Mutating a nanobody against a SpoIIAA-like protein

The target, a SpoIIAA-like protein from an unclassified Syntrophorhabdus: MGVILQQEEDNVRVLRVEGILRKSEFDAVIKPEAEQWGPQTRVRLLVLAEGFQGWERSEEWGDISFILKYGDRIDRIAIVADQKWETELLIFAAAGLRRAPVKFFPLRQIGSARAWLREKG

The starting nanobody binder, numbered sequentially like the target: QVKLQQSGGGLVQPGGSLRLSCAASESISDVMDAGWYRQAPGNQRELVATIFLGRLIKYADSVKGRFTISRDNAKNTVYLQMNNLEPGDTAVYYCNLKRYIDEVIYEDYWGQGTQVTVSS

Predicted complex (target, then binder):
């Protein structure tokens, strides 16, 4: 499976992506996790997409029900990936969030991504 | 084979507007990436705008806020609305559709090109 979600301390969720990101695999990982989020839940998302190779072309990407229902629970998104994907990953991540900052980090800056993700406020 | 028929373009003064159209010979679907590219003399063809994942839009920095890409699947047509045109926008504009066969392999379809000239 090219998508894995792991929990870490401090309400951090780590999403690891390898290869082509498929809508069904993304949903199978993120929806069960988000469905356990209560209205007071706040999480910070670290996207580790070192092996990301692009998007499945599927009409199912039009389904934004997850973002509409749970997007407000995400306080920050840090993305670590190959620089060639920066623009598309930022557009994708920002499209579902109303106010949460999204920041991109090159592959060698994962430490900076984790530090930023854990900053207060 | 998808054939793309472009229309629009022409000569316009700085600050003016043009709308480019690109009609496809077959149905356009949300699994296709639709886009506009341009090529000025002596330069490589560059991305202007693209629709990907059915609804997300990427623009070149130089055209953000001035150009709008859109798609009408019922008319099998892709549009580029160009406002507040500058002399640097002078180029041949090409519409593009990418029909993916799988996640990696796609067929590229290009329109014939439309000249846009911005001069005082």
């Amino acid at each position: 499976m090219g998508v894995i979600l792991q929990q870490e301390e401090d309400n951090v969720r780590v999403l690891r992506v390898e290869g082509i990101l498929r809508k069904s695999e993304f949903d199978a990982v993120i929806k069960p996790e988000a469905e356990q989020w209560g209205p007071q839940t706040r999480v910070r998302l670290l996207v580790l997409a070192e092996g990301f190779q692009g998007w499945e072309r599927s009409e199912e990407w039009g389904d934004i029900s997850f973002i509409l229902k749970y997007g407000d629970r995400i306080d920050r998104i840090a993305i670590v990936a190959d620089q060639k994907w920066e623009t598309e990953l930022l557009i994708f991540a920002a499209a579902g969030l109303r106010r949460a900052p999204v920041k991109f980090f090159p592959l060698r800056q994962i430490g900076s991504a984790r530090a930023w993700l854990r900053e207060k406020g | 084979q998808v054939k793309l028929q472009q229309s629009g373009g022409g000569l316009v003064q700085p600050g003016g507007s043009l709308r480019l159209s690109c009609a496809a010979s077959e149905s356009i679907s949300d699994v296709m990436d639709a886009g506009w590219y341009r090529q000025a003399p002596g330069n490589q063809r560059e991305l202007v705008a693209t629709i990907f994942l059915g609804r997300l839009i990427k623009y070149a920095d130089s055209v953000k806020g001035r150009f709008t890409i859109s798609r009408d699947n019922a008319k099998n047509t892709v549009y580029l609305q160009m406002n507040n045109l500058e002399p640097g926008d002078t180029a041949v504009y090409y519409c593009n559709l990418k029909r993916y066969i799988d996640e990696v392999i796609y067929e590229d379809y290009w329109g014939q090109g439309t000249q846009v000239t911005v001069s005082s």

All structures and binding effects described here were computed, and none was measured.

The first candidate, L53Y/K58M/E103Y, was predicted to bind far worse than the incumbent, the best design so far and here the starting nanobody. In CDR2, binder L53 had rested against target W55, W61 and F92, while binder K58 formed a salt bridge with target E88. In CDR3, binder E103 paired with target R22. The candidate had no reliable pose, meaning no trustworthy placement on the target. Losing both salt bridges may have mattered, but no single mutation could be blamed.

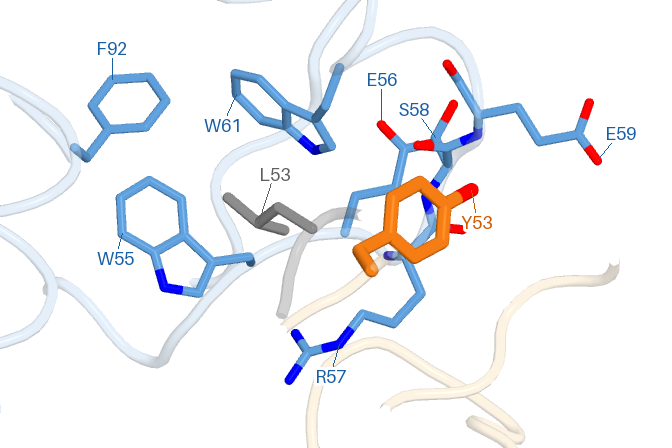
L53Y overlaid on the incumbent's pose near target W55, W61 and F92, with the old side chain gray, the new one orange and target residues blue. Here and below, any dashes link polar atoms that lie close in one sampled model; only those that persist from model to model count as bonds in the text.

For F52T/L53S, predicted binding worsened sharply. Binder F52 had lain against target E88 and I91, beside the aromatic cluster touched by binder L53. Small hydroxyl-bearing side chains offer much less nonpolar surface, a plausible reason why no dependable pose emerged.

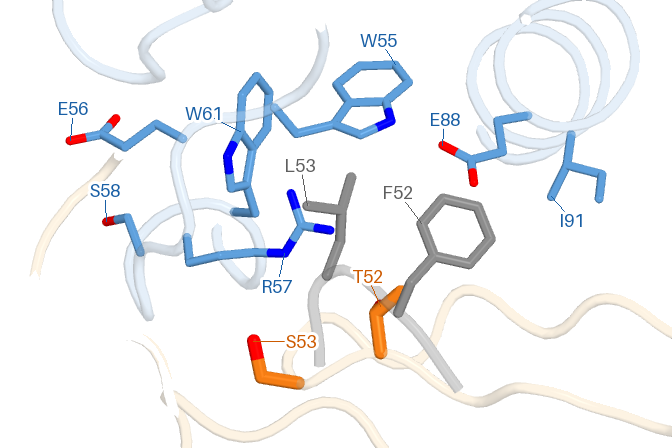
F52T/L53S overlaid on the incumbent's pose near target W55, W61, E88 and I91.

L53F alone seemed to hurt predicted binding badly. Phenylalanine is hydrophobic like leucine and might suit target W55, W61 and F92, yet the complex could not be modelled convincingly. Its larger, rigid ring perhaps fitted poorly with the surrounding binder residues as they stood.

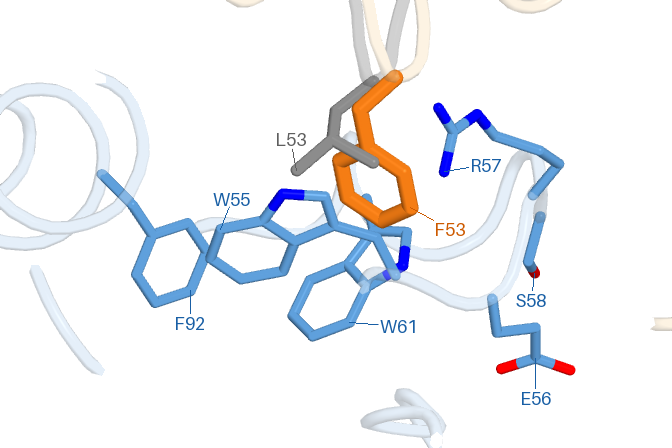
L53F overlaid on the incumbent's pose beside target W55, W61 and F92.

The F52R/K58R/E103G candidate looked like a far weaker binder in the prediction, with no secure pose. Arginine kept the positive charge at binder 58 but added one at 52, where phenylalanine had touched nonpolar target I91. Glycine could not pair with target R22 as glutamate had. Either of those last two mutations could have been costly.

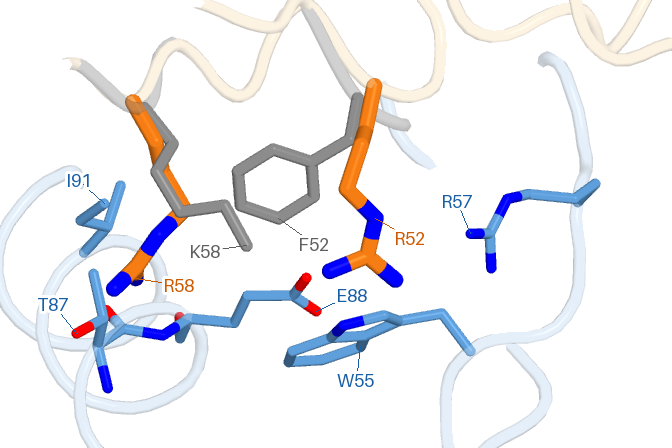
F52R/K58R overlaid on the incumbent's pose near target T87, E88 and I91.

With L56D/K58S, the computed verdict was much worse binding, and placement was uncertain. Binder L56 in CDR2 had leaned on target F92, a poor partner for a carboxylate. Serine at binder 58 was probably too short to cover target T87 and I91, and lacked the charge to pair with target E88.

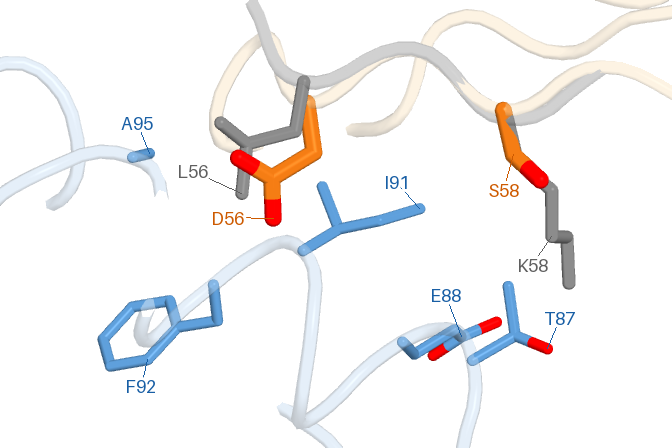
L56D/K58S overlaid on the incumbent's pose near target E88, I91 and F92.

V31A/Y100K appeared to do severe harm in the model, leaving no credible pose. Binder V31 in CDR1 had touched target R57 and S58, while binder Y100 in CDR3 both lay against target R57 and hydrogen-bonded to it. Alanine offers less surface, and lysine may have repelled the arginine.

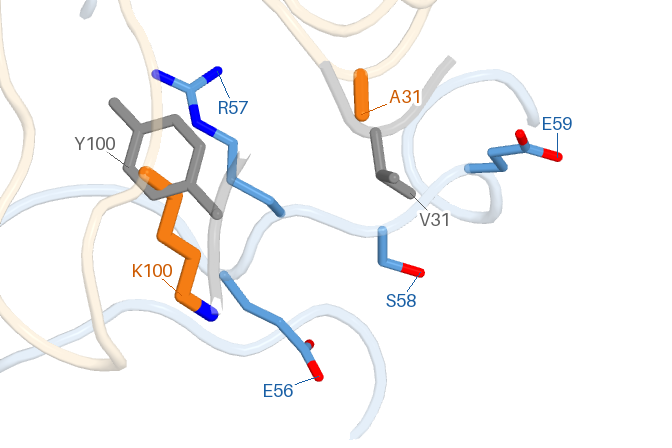
V31A/Y100K near target E56, R57 and S58.

The L53G candidate was expected to bind far less well than the incumbent and could not be placed reliably. Glycine removed the side chain that had met target W55, W61 and F92, and probably loosened CDR2. This suggested that the aromatic cluster needed a substantial nonpolar partner.

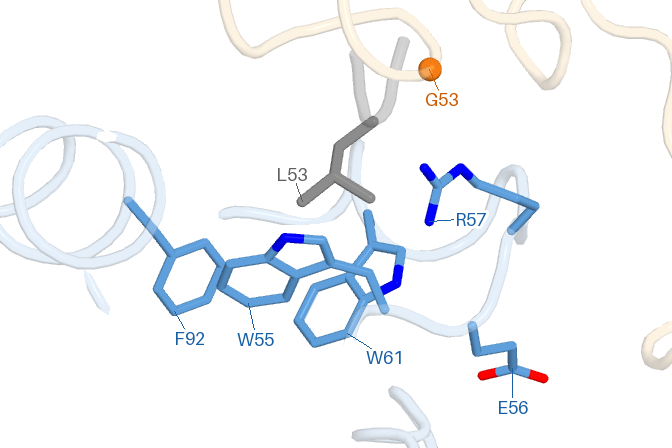
L53G overlaid on the incumbent's pose beside target W55, W61 and F92.

For Y100E, predicted binding fell steeply, and no clear pose formed. Glutamate could in principle pair with target R57, but it lacks the flat ring that tyrosine had laid against that residue. With both charges now tried at binder 100, shape seemed more important than charge.

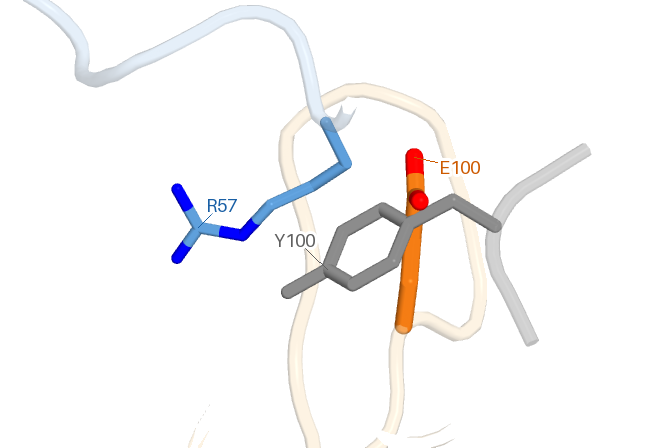
Y100E beside target R57.

L53N/Y100W/E103W seemed very damaging to modelled binding and gave no trustworthy placement. Asparagine put a polar amide where leucine had met the target's aromatic cluster. Tryptophan kept a ring at binder 100 but lost the tyrosine hydroxyl, and at 103 it removed the charge paired with target R22. These effects could not be separated.

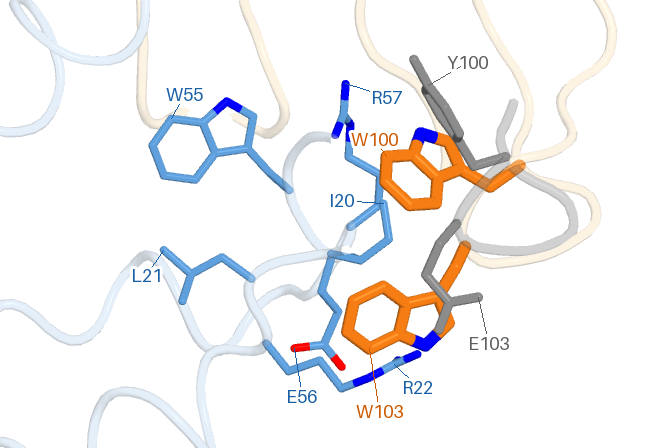
Y100W/E103W overlaid on the incumbent's pose near target I20, R22 and R57.

The D30N candidate was predicted to bind better than the incumbent. Binder D30 in CDR1 had only grazed target E59, whereas N30 settled against it and formed a hydrogen bond. Swapping a carboxylate for a neutral amide probably relieved repulsion while supplying a donor. Binder F52 also gained contact with target W55, and binder L53 with target R57. D30N was carried forward.

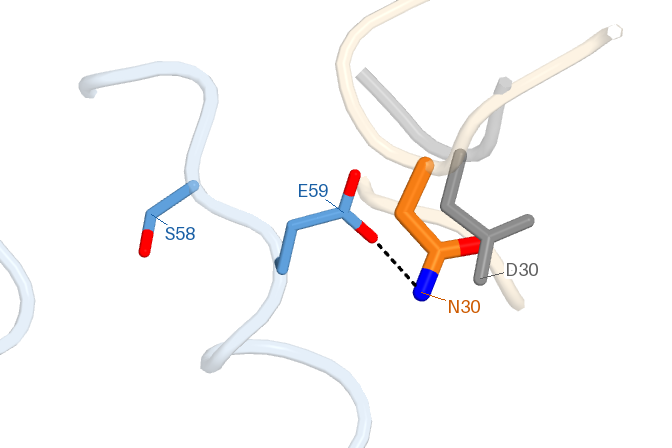
D30N beside target S58 and E59.

With M32L/L53F, predicted binding dropped far below that of the new incumbent, and the pose was unresolved. Binder M32 in CDR1 had no consistent target contact, while binder L53 touched target W55, R57, W61 and F92. Leucine at 32 was evidently not enough to accommodate the ring at 53.

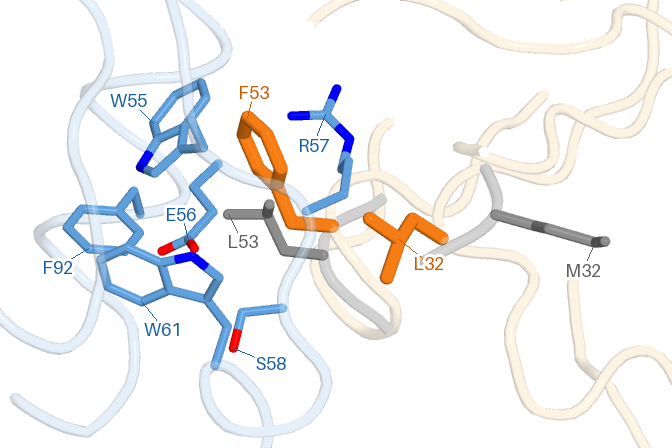
M32L/L53F overlaid on the incumbent's pose near target W55, R57 and W61.

L53F by itself, now on the D30N background, again seemed to hurt predicted binding greatly. No convincing pose replaced the leucine's contacts with the target's aromatic cluster and R57, so this mutation could account for the previous result without M32L.

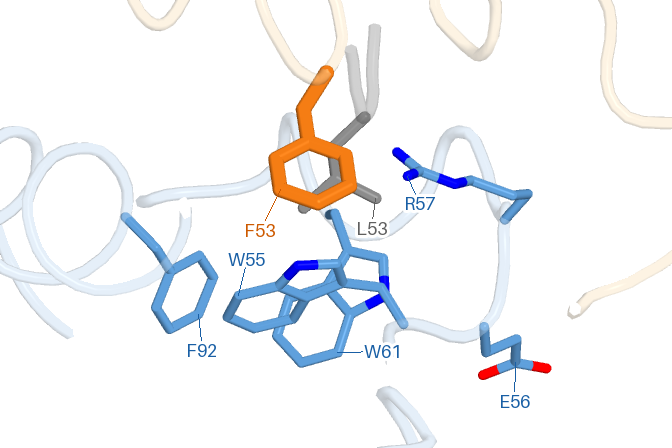
L53F near target W55, R57, W61 and F92.

The F52L candidate looked like a much poorer binder in the model and lacked a dependable pose. Binder F52 had touched target W55, E88 and I91. Leucine is also hydrophobic, and these contacts did not explain so large a loss.

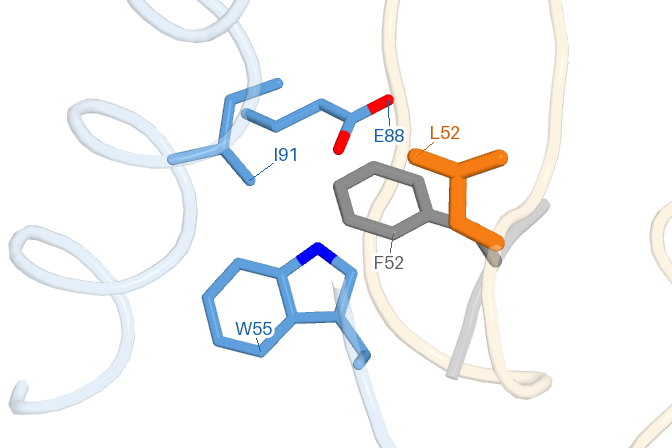
F52L near target W55, E88 and I91.

For M32L/F52L/L53F, the computed verdict was far worse binding, with placement still uncertain. Exchanging the ring and the leucine between binder 52 and 53 preserved the total bulk that had faced target W55, W61, I91 and F92. Even with M32L, that was not sufficient on this background.

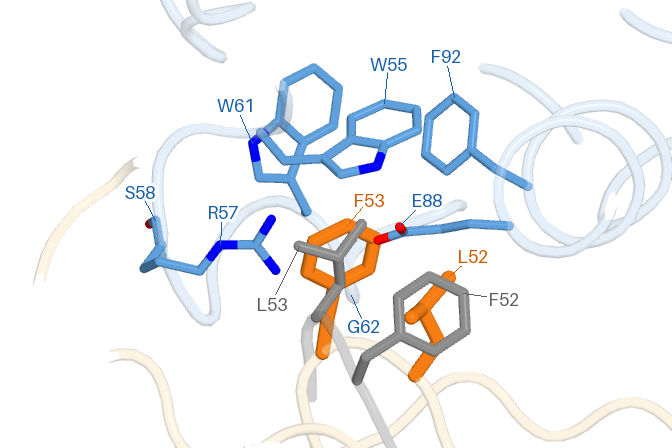
F52L/L53F near target W55, W61, E88 and F92.

D33T/F52L seemed to help predicted binding. Binder D33 in CDR1 had formed a salt bridge with target R57, whereas T33 just brushed target E88. Binder L52 kept the phenylalanine's partners and added target F92. The pose shifted: binder M32 reached target G54, W55 and W85, while binder N30 left target E59 and binder V31 left target R57.

Since F52L alone had fared badly on the same incumbent, D33T made the difference in this pair, though it was never tried alone. Removing the charge perhaps released CDR1 from target R57 and let it approach acidic target E88. Both mutations joined the incumbent.

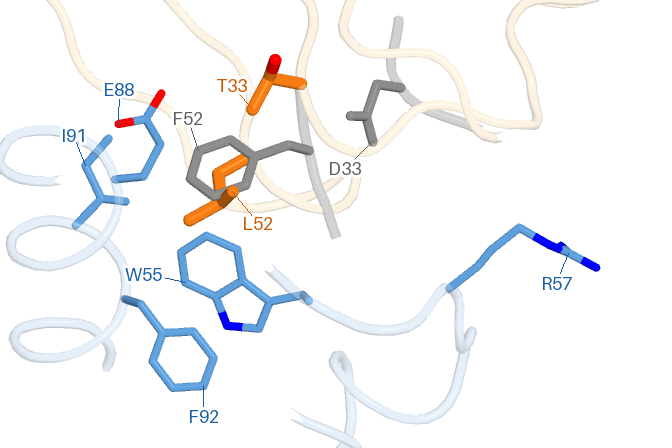
D33T/F52L near target W55, R57, E88, I91 and F92.

The M32W/L56T candidate was predicted to bind far worse than this incumbent, with no reliable pose. Binder M32 now sat against target G54, W55 and W85, where tryptophan may have been too bulky. Binder L56 covered target I91, F92 and A95, a nonpolar patch probably less suited to the shorter, more polar threonine.

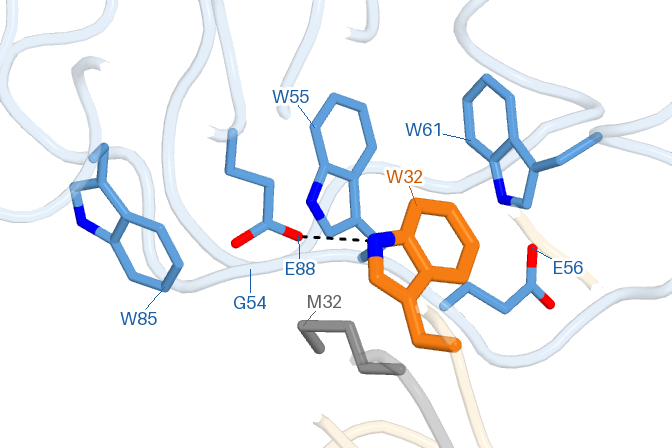
M32W near target G54, W55 and W85.

With M32L/L53F/Y106I, predicted binding improved. Binder F53 kept the leucine's contacts with target W55, W61 and F92 and added G62. Binder L32 retained only target W55. In CDR3, binder Y106 had hydrogen-bonded to the backbone of target Q53 and rested on target W85, while I106 scarcely reached W85. Binder L52 lost target W55, and binder L56 lost target F92.

With so much lost, the contacts did not readily explain the gain. The shifted pose or the smaller residue at binder 106 may have made room for the previously unfavorable F53, but no mutation was isolated. All three were kept.

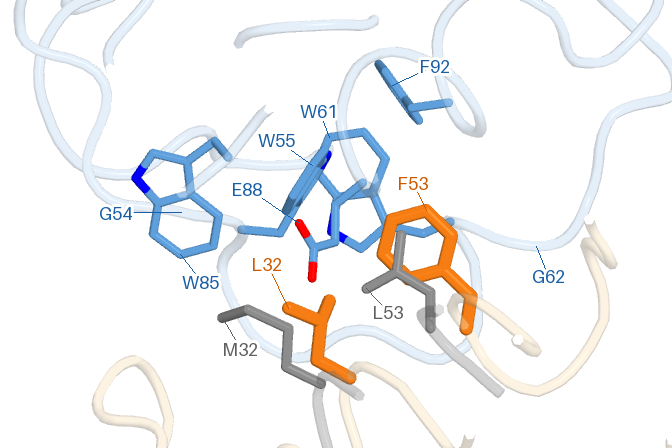
M32L/L53F near target W55, W61, G62 and F92.

The best design overall was therefore D30N/M32L/D33T/F52L/L53F/Y106I, predicted to bind far better than the start through a confidently modelled interface: QVKLQQSGGGLVQPGGSLRLSCAASESISNVLTAGWYRQAPGNQRELVATILFGRLIKYADSVKGRFTISRDNAKNTVYLQMNNLEPGDTAVYYCNLKRYIDEVIIEDYWGQGTQVTVSS

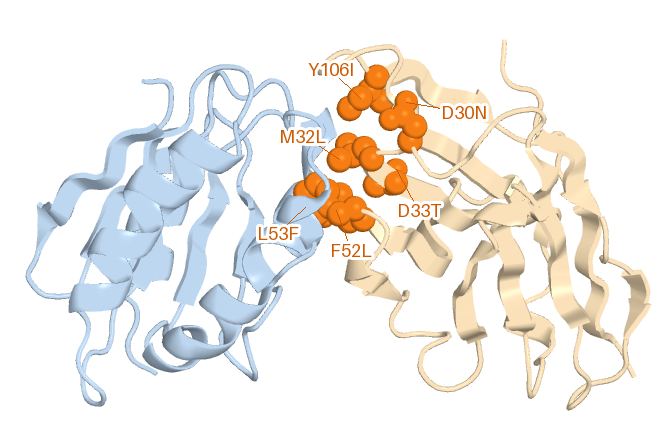
The final complex, with the target pale blue, the binder pale orange and side chains that differ from the start as orange spheres.

For this target, the predictions favored a hydrophobic center built from CDR2. Binder F53 met target W55, W61 and F92, and binder L52 met the helical residues E88, I91 and F92. Around them, binder L32 touched target W55, L56 covered target I64 and A95, and K58 lay against target I91. Leucine at 52 and phenylalanine at 53 were favored only in designs that also carried T33, a small neutral residue beside target E88.

At the polar edge, the predictions favored hydrogen-bonding and acidic partners for the target's R57 loop. In the final model, binder N30 hydrogen-bonded to R57, and binder E103 held it through a salt bridge and a backbone hydrogen bond. The ring of binder Y100 lay against target E56 and R57, and this tyrosine also bonded to the backbone of target W55. Elsewhere, binder R55 bonded to the backbone of target G62, and binder V104 touched target I20.

The predictions argued against glycine at binder 53 and glutamate at 100. Less directly, since these came in combinations, they disfavored polar or charged replacements at 52, 53 and 56, tryptophan at 32, and loss of K58 or E103. A mutation disfavored on one background could still be worth retrying once its neighbors or the pose had changed.